# Reading a nanobody interface with a DUF4333 domain

An isoleucine projects from a helix of the target, a DUF4333 domain-containing protein from Nocardiaceae, and meets aromatic side chains of the starting nanobody. Acidic residues further along that helix face the nanobody's CDR2 loop, while CDR3 runs beside a target strand. All structures here are models, and every effect on binding is computed from them rather than measured.

Target: MRARPVTPSTALTGGIAEIACENAIEDQLKAPSTADFPDTNSKRISGGAFDVRGIVDSENAFGGTVRNYFGCTVAPAGYDKHRVTVNELTNN

Starting nanobody: QVQLVESGGGLVQPGGSLRLSCAASGFTLSKYSRYWVRQAPGKGPEWLSHMSRYNGRTKYTDSVKGRFTISRDNAKNTLYLQMNSLKPDDTAVYYCVAMDGSGLPQSYWGQGTQVTVSS

Modelled complex:
Amino acid sequence: MRARPVTPSTALTGGIAEIACENAIEDQLKAPSTADFPDTNSKRISGGAFDVRGIVDSENAFGGTVRNYFGCTVAPAGYDKHRVTVNELTNN
Amino acid sequence: QVQLVESGGGLVQPGGSLRLSCAASGFTLSKYSRYWVRQAPGKGPEWLSHMSRYNGRTKYTDSVKGRFTISRDNAKNTLYLQMNSLKPDDTAVYYCVAMDGSGLPQSYWGQGTQVTVSS
Repeated sequence: MRARPVTPSTALTGGIAEIACENAIEDQLKAPSTADFPDTNSKRISGGAFDVRGIVDSENAFGGTVRNYFGCTVAPAGYDKHRVTVNELTNN
Repeated sequence: QVQLVESGGGLVQPGGSLRLSCAASGFTLSKYSRYWVRQAPGKGPEWLSHMSRYNGRTKYTDSVKGRFTISRDNAKNTLYLQMNSLKPDDTAVYYCVAMDGSGLPQSYWGQGTQVTVSS
């Protein structure tokens, strides 16, 4: 086992949830290398999970900059793991 | 064999500096989201800094902004944490973490390096 003495439930914090959500958003973008996240925030919800919301700016297929709003649920999913569900990724 | 190894910890006086290294073997570190976490005695883990796998975009927790800098050397497959203006409250074991995927991501953790800030 490569995990440190940190359990999965104690390892999931708002900051980690925000990072996990942003990673999942980047995976869905046309040009993830152009992504910028000017505002990401998180709120603890039941079950040790987090509701993550924010804004991502990135390039569309035509080279223009698009602002999208995103939301994720990030939940503990066993030792050394968590599950990210992208609930929203829209330009309005 | 996948491995992350942290080094560069030690004893330092308040106000001092240290540079931590995290060398990866068995995989290409730059293809992963990378971050530093610390755990002080008797406390839960605290994330400190993150670097995006796509563009090297960085993010810091408020308690270390302006004092700590995450960086990388892709040719050496290594992540760094430059820690300046160290305080006794920075005493902890510091871990390098590589995060794979977005759905059910698995994290790879190093074994940790001890940093002690004391007179």

Numbering is sequential along each chain and follows no antibody scheme. Residues belong to the nanobody unless marked as the target's. Each variant is compared with its parent, the best design up to that point.

## Variant 1

What does Ser33Lys/Leu104Val, in CDR1 and CDR3, do?

Result: The ranking barely moves, and the parent stays. Lys33 trades serine's hydrogen bond to target Asn23 for packing against that residue and target Ile19. Val104 touches target Lys81 instead of Arg83. Gains and losses may cancel.

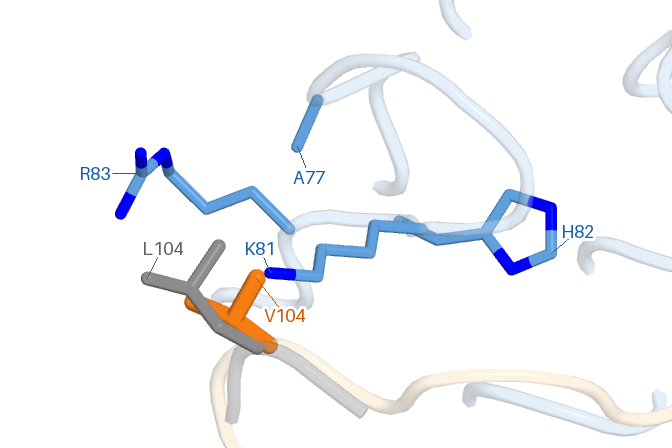
Leu104Val near target Lys81 and Arg83, with the old side chain gray, the new one orange and target residues blue. Each close-up shows one of several predicted models, with close polar atoms joined by dashes; a bond that most other predictions lack is treated as absent in the text.

## Variant 2

How does Tyr54Lys in CDR2 compare?

Result: It ranks level with the parent, which is kept. Lysine still touches target Pro32 but loses tyrosine's contacts with target Glu26 and Asp27. A new salt bridge from Arg53 to target Glu26 may compensate.

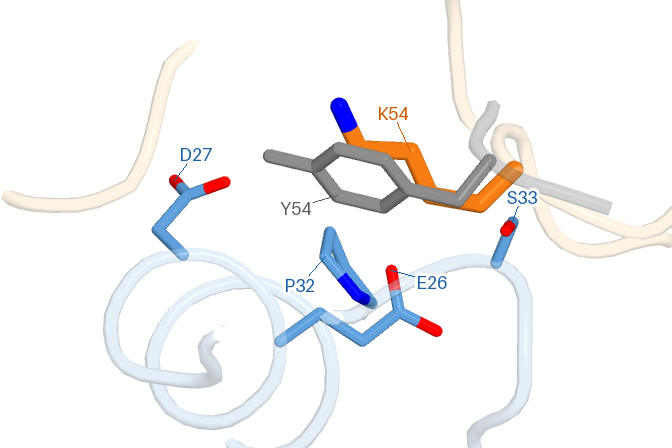
Tyr54Lys with target Glu26, Asp27 and Pro32.

## Variant 3

What follows from Ser102Gly in CDR3?

Result: Predicted affinity increases, and this becomes the parent. Serine only grazes target Asp27, whereas glycine hydrogen-bonds to it through the backbone. Removing the side chain probably lets the loop settle closer to the helix.

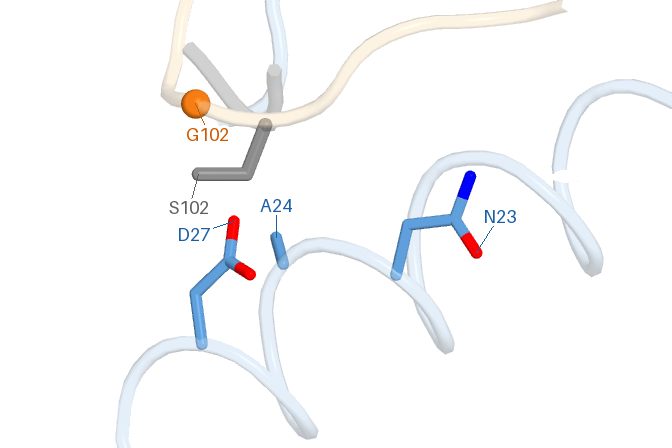
Ser102Gly with target Asn23 and Asp27.

## Variant 4

How does Ser33Ala/Tyr35Phe/Tyr54Trp, spanning CDR1 and CDR2, fare?

Result: It comes out ahead in the prediction and is carried forward. Ala33 gives up the hydrogen bond to target Asn23, which now bonds with Arg53 and the backbone of Asp100. Phe35 keeps the packing on target Ile16 and Ile19. Trp54 still covers target Glu26 and Pro32 but lacks tyrosine's bond to target Asp27. This variant alone cannot apportion the credit.

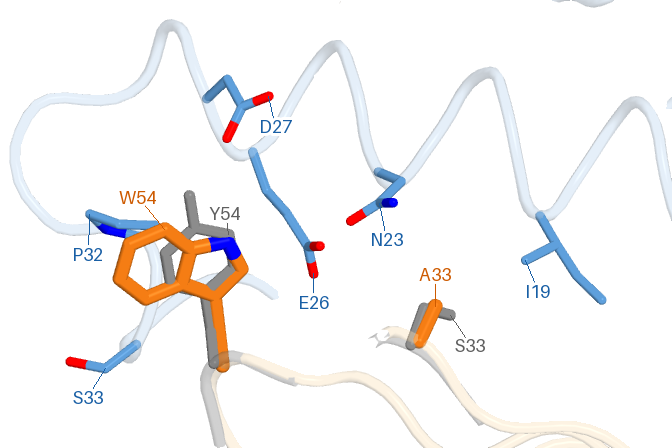
Tyr54Trp and Ser33Ala with target Asn23, Glu26, Asp27 and Pro32.

## Variant 5

Where does Pro105Phe in CDR3 rank?

Result: Lower than the parent. Phenylalanine keeps proline's contacts with target His82 and Val84 and also reaches target Asn23 and Ala24. However, Gly102 and Gln106 lose their bonds to target Asp27 and Asp80, respectively, suggesting that the larger ring displaces the loop.

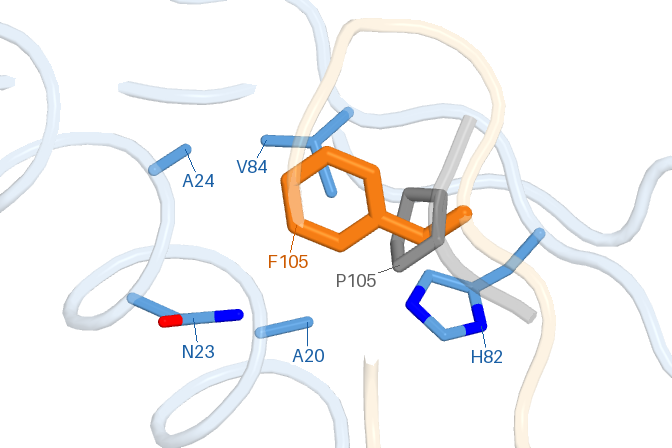
Pro105Phe with target Asn23, Ala24, His82 and Val84.

## Variant 6

What is the effect of Asn55Gln in CDR2?

Result: The modelled interface deteriorates. Asparagine bonds to the backbone of target Ser33 and Ala35. Glutamine, one methylene longer, bonds to target Thr34 and Ala35 instead, and nearby Ser52 loses target Glu26. The shorter amide seems to fit the spacing better.

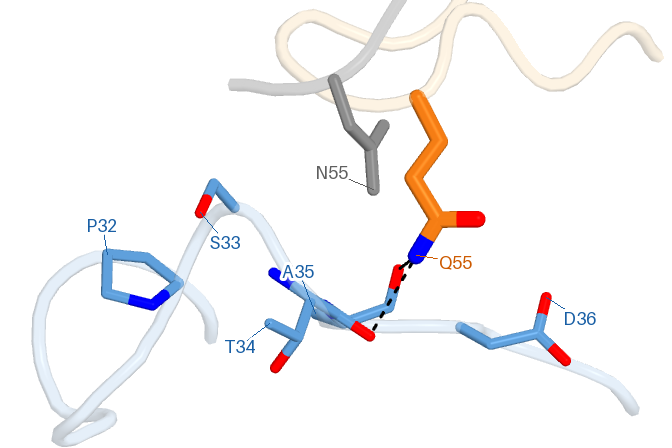
Asn55Gln with target Ser33, Thr34 and Ala35.

## Variant 7

What happens with the CDR3 charge reversal Asp100Arg?

Result: Predicted affinity decreases. The backbone bond to target Asn23 survives, and arginine's side chain finds no partner on the target. Gln106 loses its bond to target Asp80, but the contacts offer no clear cause for the decline.

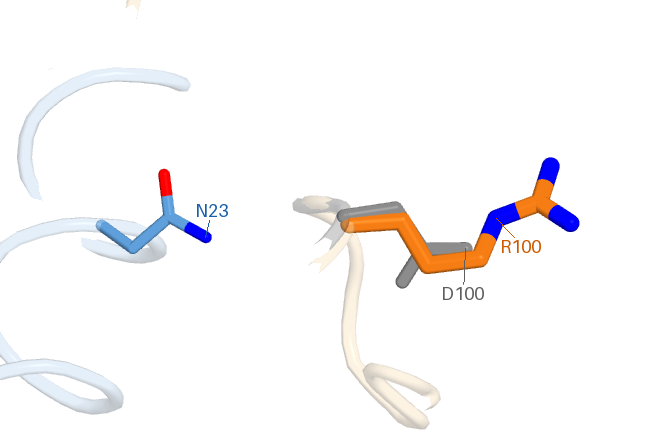
Asp100Arg with target Asn23.

## Variant 8

How does the CDR3 pair Gly103Asn/Pro105Phe perform?

Result: It is inferior by the score. Both positions keep their backbone bonds to the target strand, and Phe105 adds packing on target Ala20 and Val74, while Gln106 again loses target Asp80. Pro105Phe ranks lower by itself, so Asn103 need not be at fault.

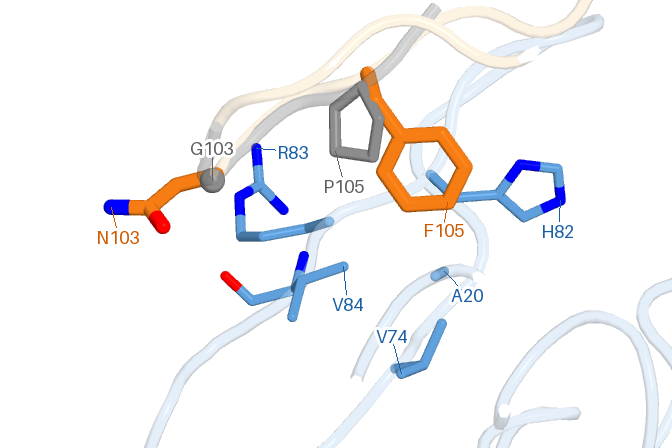
Pro105Phe and Gly103Asn with target Ala20, Val74, His82 and Val84.

## Variant 9

What comes of Phe35Ser/Arg57Gln/Gly102Leu, one mutation in each CDR?

Result: It falls far behind in the prediction. Ser35 loses target Ile16 and hardly reaches Ile19. Neutral Gln57 forfeits arginine's salt bridges to target Glu22 and Glu26 and its packing on Phe37, touching target Asp36 instead. Leu102 loses the bond to target Asp27. Any of these could contribute.

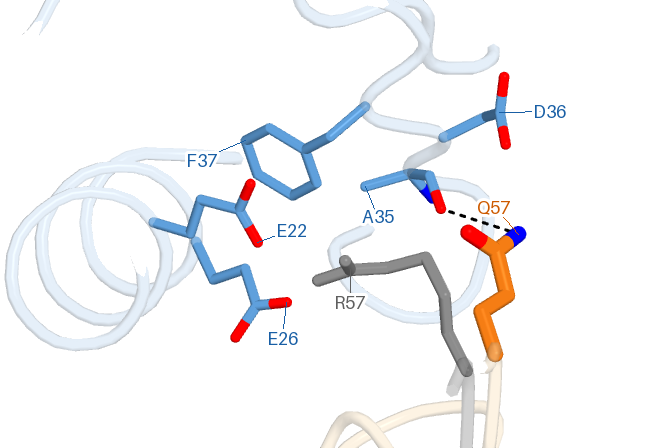
Arg57Gln with target Glu22, Glu26, Asp36 and Phe37.

## Variant 10

What does the double reversion Ala33Ser/Trp54Tyr do?

Result: It ranks lower. Ser33 regains its hydrogen bond to target Asn23, and Tyr54 its bond to target Asp27. Yet Arg53 and the Asp100 backbone both let go of target Asn23, so serine may compete with more useful partners.

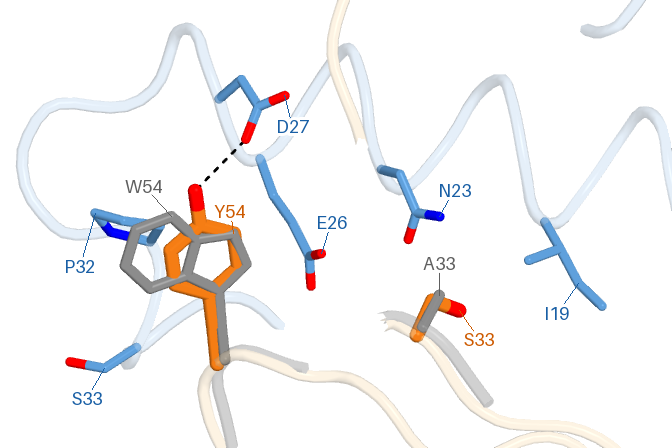
Trp54Tyr and Ala33Ser with target Asn23, Glu26, Asp27 and Pro32.

## Variant 11

And Trp54Tyr alone?

Result: Predicted affinity is essentially unchanged, so Trp54 stays. Either ring covers target Glu26 and Pro32. Tyrosine adds a bond to target Asp27, while Ser52 loses its bond to target Glu26. Comparison with variant 10 points to Ser33 as the liability there.

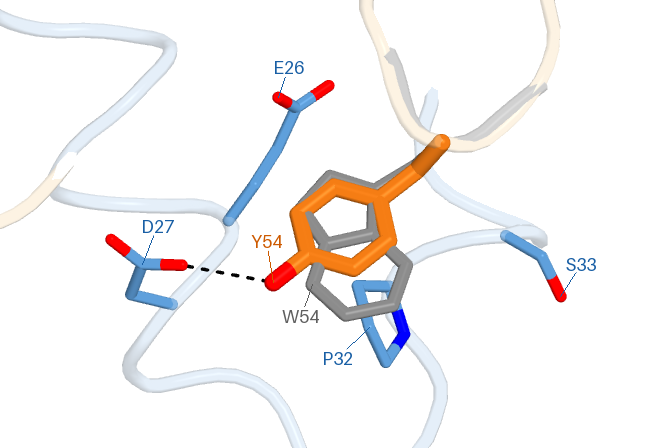
Trp54Tyr with target Glu26, Asp27 and Pro32.

## Variant 12

How does Arg53Lys/Arg57Lys/Gly102Thr, in CDR2 and CDR3, compare?

Result: The modelled interface deteriorates sharply. Lys53 keeps the salt bridge to target Asp27 but loses target Asn23. Lys57 leaves target Glu22, Glu26 and Phe37 for Ala35 and Asp36. Thr102 only brushes target Asp27. Arginine's broad, flat head may matter beyond its charge, though the threonine confounds the comparison.

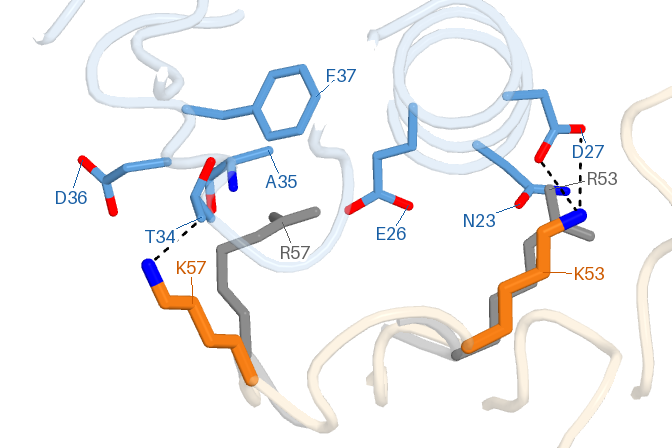
Arg57Lys and Arg53Lys with target Asn23, Glu26, Asp27, Asp36 and Phe37.

## Variant 13

What about Leu104Tyr in CDR3?

Result: It ties with the parent, and leucine is retained. Both side chains lie against target Arg83, and the ring reaches nothing new. This position appears tolerant.

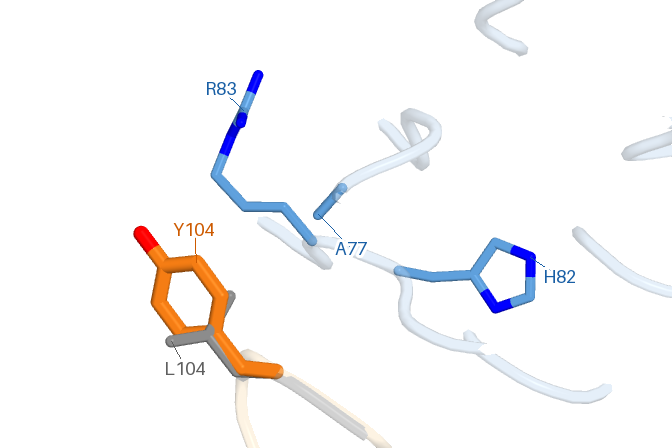
Leu104Tyr with target His82 and Arg83.

## Variant 14

Where does His50Ile/Pro105Tyr, in CDR2 and CDR3, land?

Result: It ranks far lower. Ile50 touches target Ile19 as histidine does. Tyr105 keeps the backbone bond to target His82 but stops packing against it, and Gln106 loses target Asp80. This echoes the trouble with phenylalanine at 105, although Ile50 may share the blame.

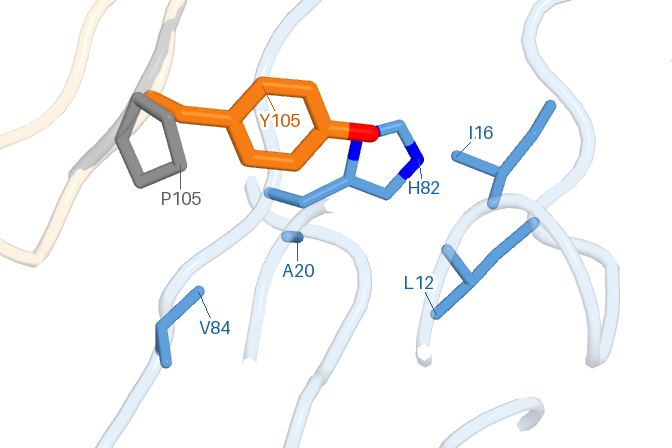
Pro105Tyr with target His82 and Val84.

## Variant 15

How does Phe35Tyr/Asp100Pro, in CDR1 and CDR3, fare?

Result: It is superior by the score and becomes the parent. Tyr35 still packs on target Ile16 and Ile19, and Pro100 keeps the backbone bond to target Asn23. Met99 now reaches target Ile19, and Leu104 reaches target Lys81. Proline may stiffen CDR3 in a useful shape, but neither mutation is tested alone.

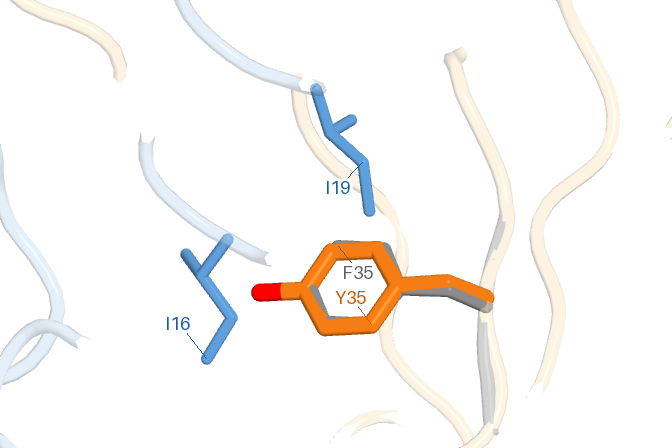
Phe35Tyr with target Ile16 and Ile19.

## Variant 16

What follows from Tyr35His in CDR1?

Result: Predicted affinity decreases steeply. The smaller, more polar ring touches target Ile19 but misses Ile16, and it probably suits this hydrophobic patch poorly. In CDR2, Ser52 loses its bond to target Glu26 and Arg57 its salt bridge to target Glu22.

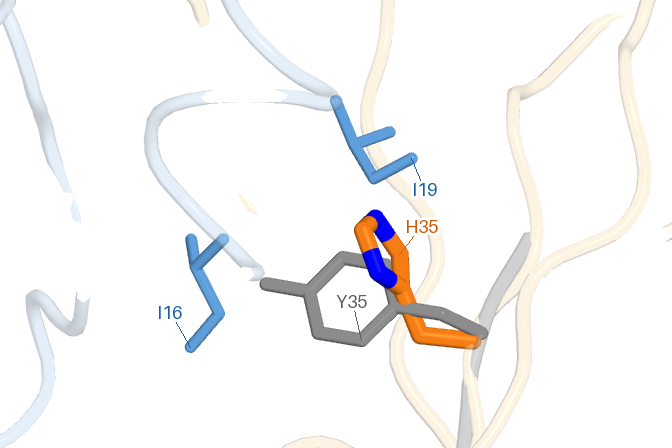
Tyr35His with target Ile16 and Ile19.

## Variant 17

What does Pro100Gly/Gly102Ser/Ser107Asn do in CDR3?

Result: It comes out behind in the prediction. Gly100 keeps the bond to target Asn23, and Ser102 even adds a side-chain bond to target Asp27. However, Asn107 loses serine's backbone pairing with target Asp80, and Pro105 loses its pairing with target His82. Looser attachment to the strand may outweigh the gain.

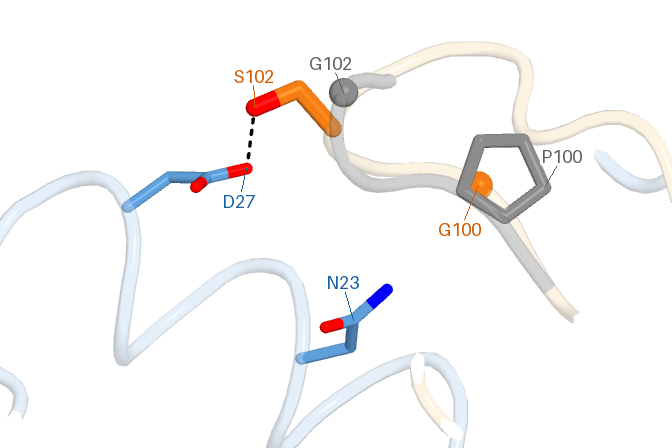
Gly102Ser and Pro100Gly with target Asn23 and Asp27.

## Variant 18

How does Tyr35Phe/His50Ala/Met99Thr, across the CDRs, perform?

Result: It is far inferior by the score. Thr99 loses methionine's packing on target Ile19 and Ala20. Phe35 and Ala50 both touch target Ile19, but the ring now misses target Ile16. Backbone bonds from CDR3 to target Asn23 and Val84 also disappear. Shrinking these neighbours together probably leaves the helix poorly covered.

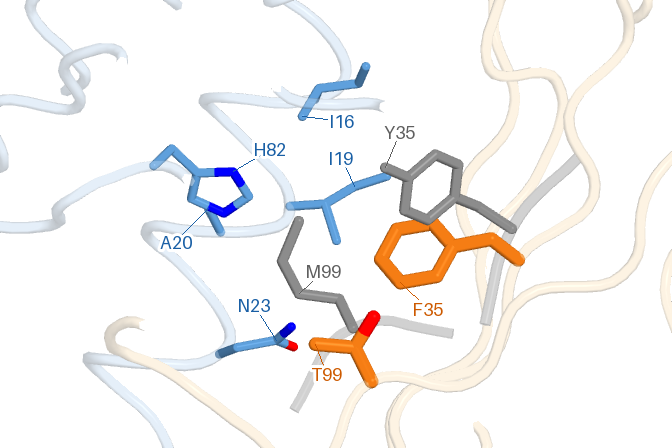
Met99Thr and Tyr35Phe with target Ile16, Ile19 and Ala20.

## Variant 19

What is the effect of Tyr35Leu in CDR1?

Result: It ranks lower, so tyrosine stays. Like histidine, leucine touches target Ile19 and misses Ile16. The milder penalty suggests that hydrophobicity helps, while spanning both isoleucines takes a larger ring.

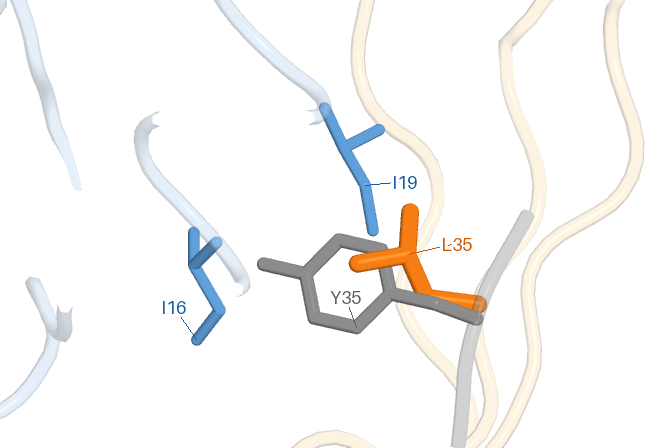
Tyr35Leu with target Ile16 and Ile19.

## The best design

Variant 15 is the best overall and ranks far higher than the start, with a confidently predicted interface. It carries Ser33Ala/Tyr54Trp/Asp100Pro/Ser102Gly, and position 35 is tyrosine again.

Final nanobody: QVQLVESGGGLVQPGGSLRLSCAASGFTLSKYARYWVRQAPGKGPEWLSHMSRWNGRTKYTDSVKGRFTISRDNAKNTLYLQMNSLKPDDTAVYYCVAMPGGGLPQSYWGQGTQVTVSS

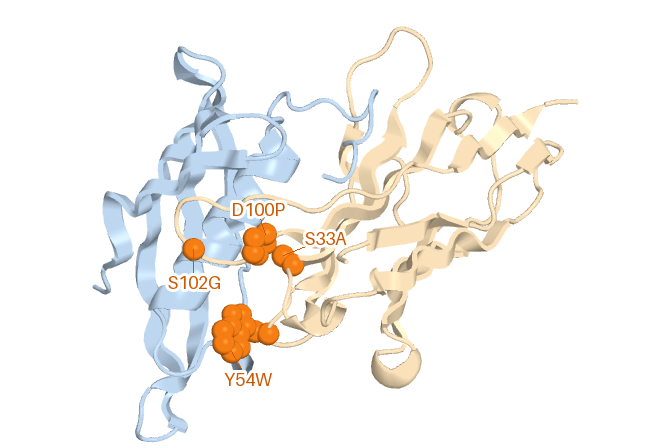
The final complex, with the target pale blue, the nanobody pale orange and side chains that differ from the start as orange spheres.

## What this target wants

The predictions favor broad hydrophobic cover over target Ile16, Ile19 and Ala20, supplied by Tyr35, Trp47, His50 and Met99. Position 35 does best with tyrosine or phenylalanine, while histidine and leucine fall short. Alanine at 33 appears to leave target Asn23 free for other partners.

Opposite target Glu22, Glu26 and Asp27, the favored designs keep Arg53, Arg57 and Lys59, though the arginines are replaced only alongside other mutations. Position 55 prefers asparagine to glutamine. Positions 54 and 104 tolerate several side chains.

In CDR3, the predictions favor residues that support backbone bonding: Pro100 and Gly102 against the target helix, and Gly103, Pro105 and Ser107 along the target strand. They argue against arginine at 100, a side chain at 102 and aromatic rings at 105. An extra contact seems worth little when it costs the loop its fit.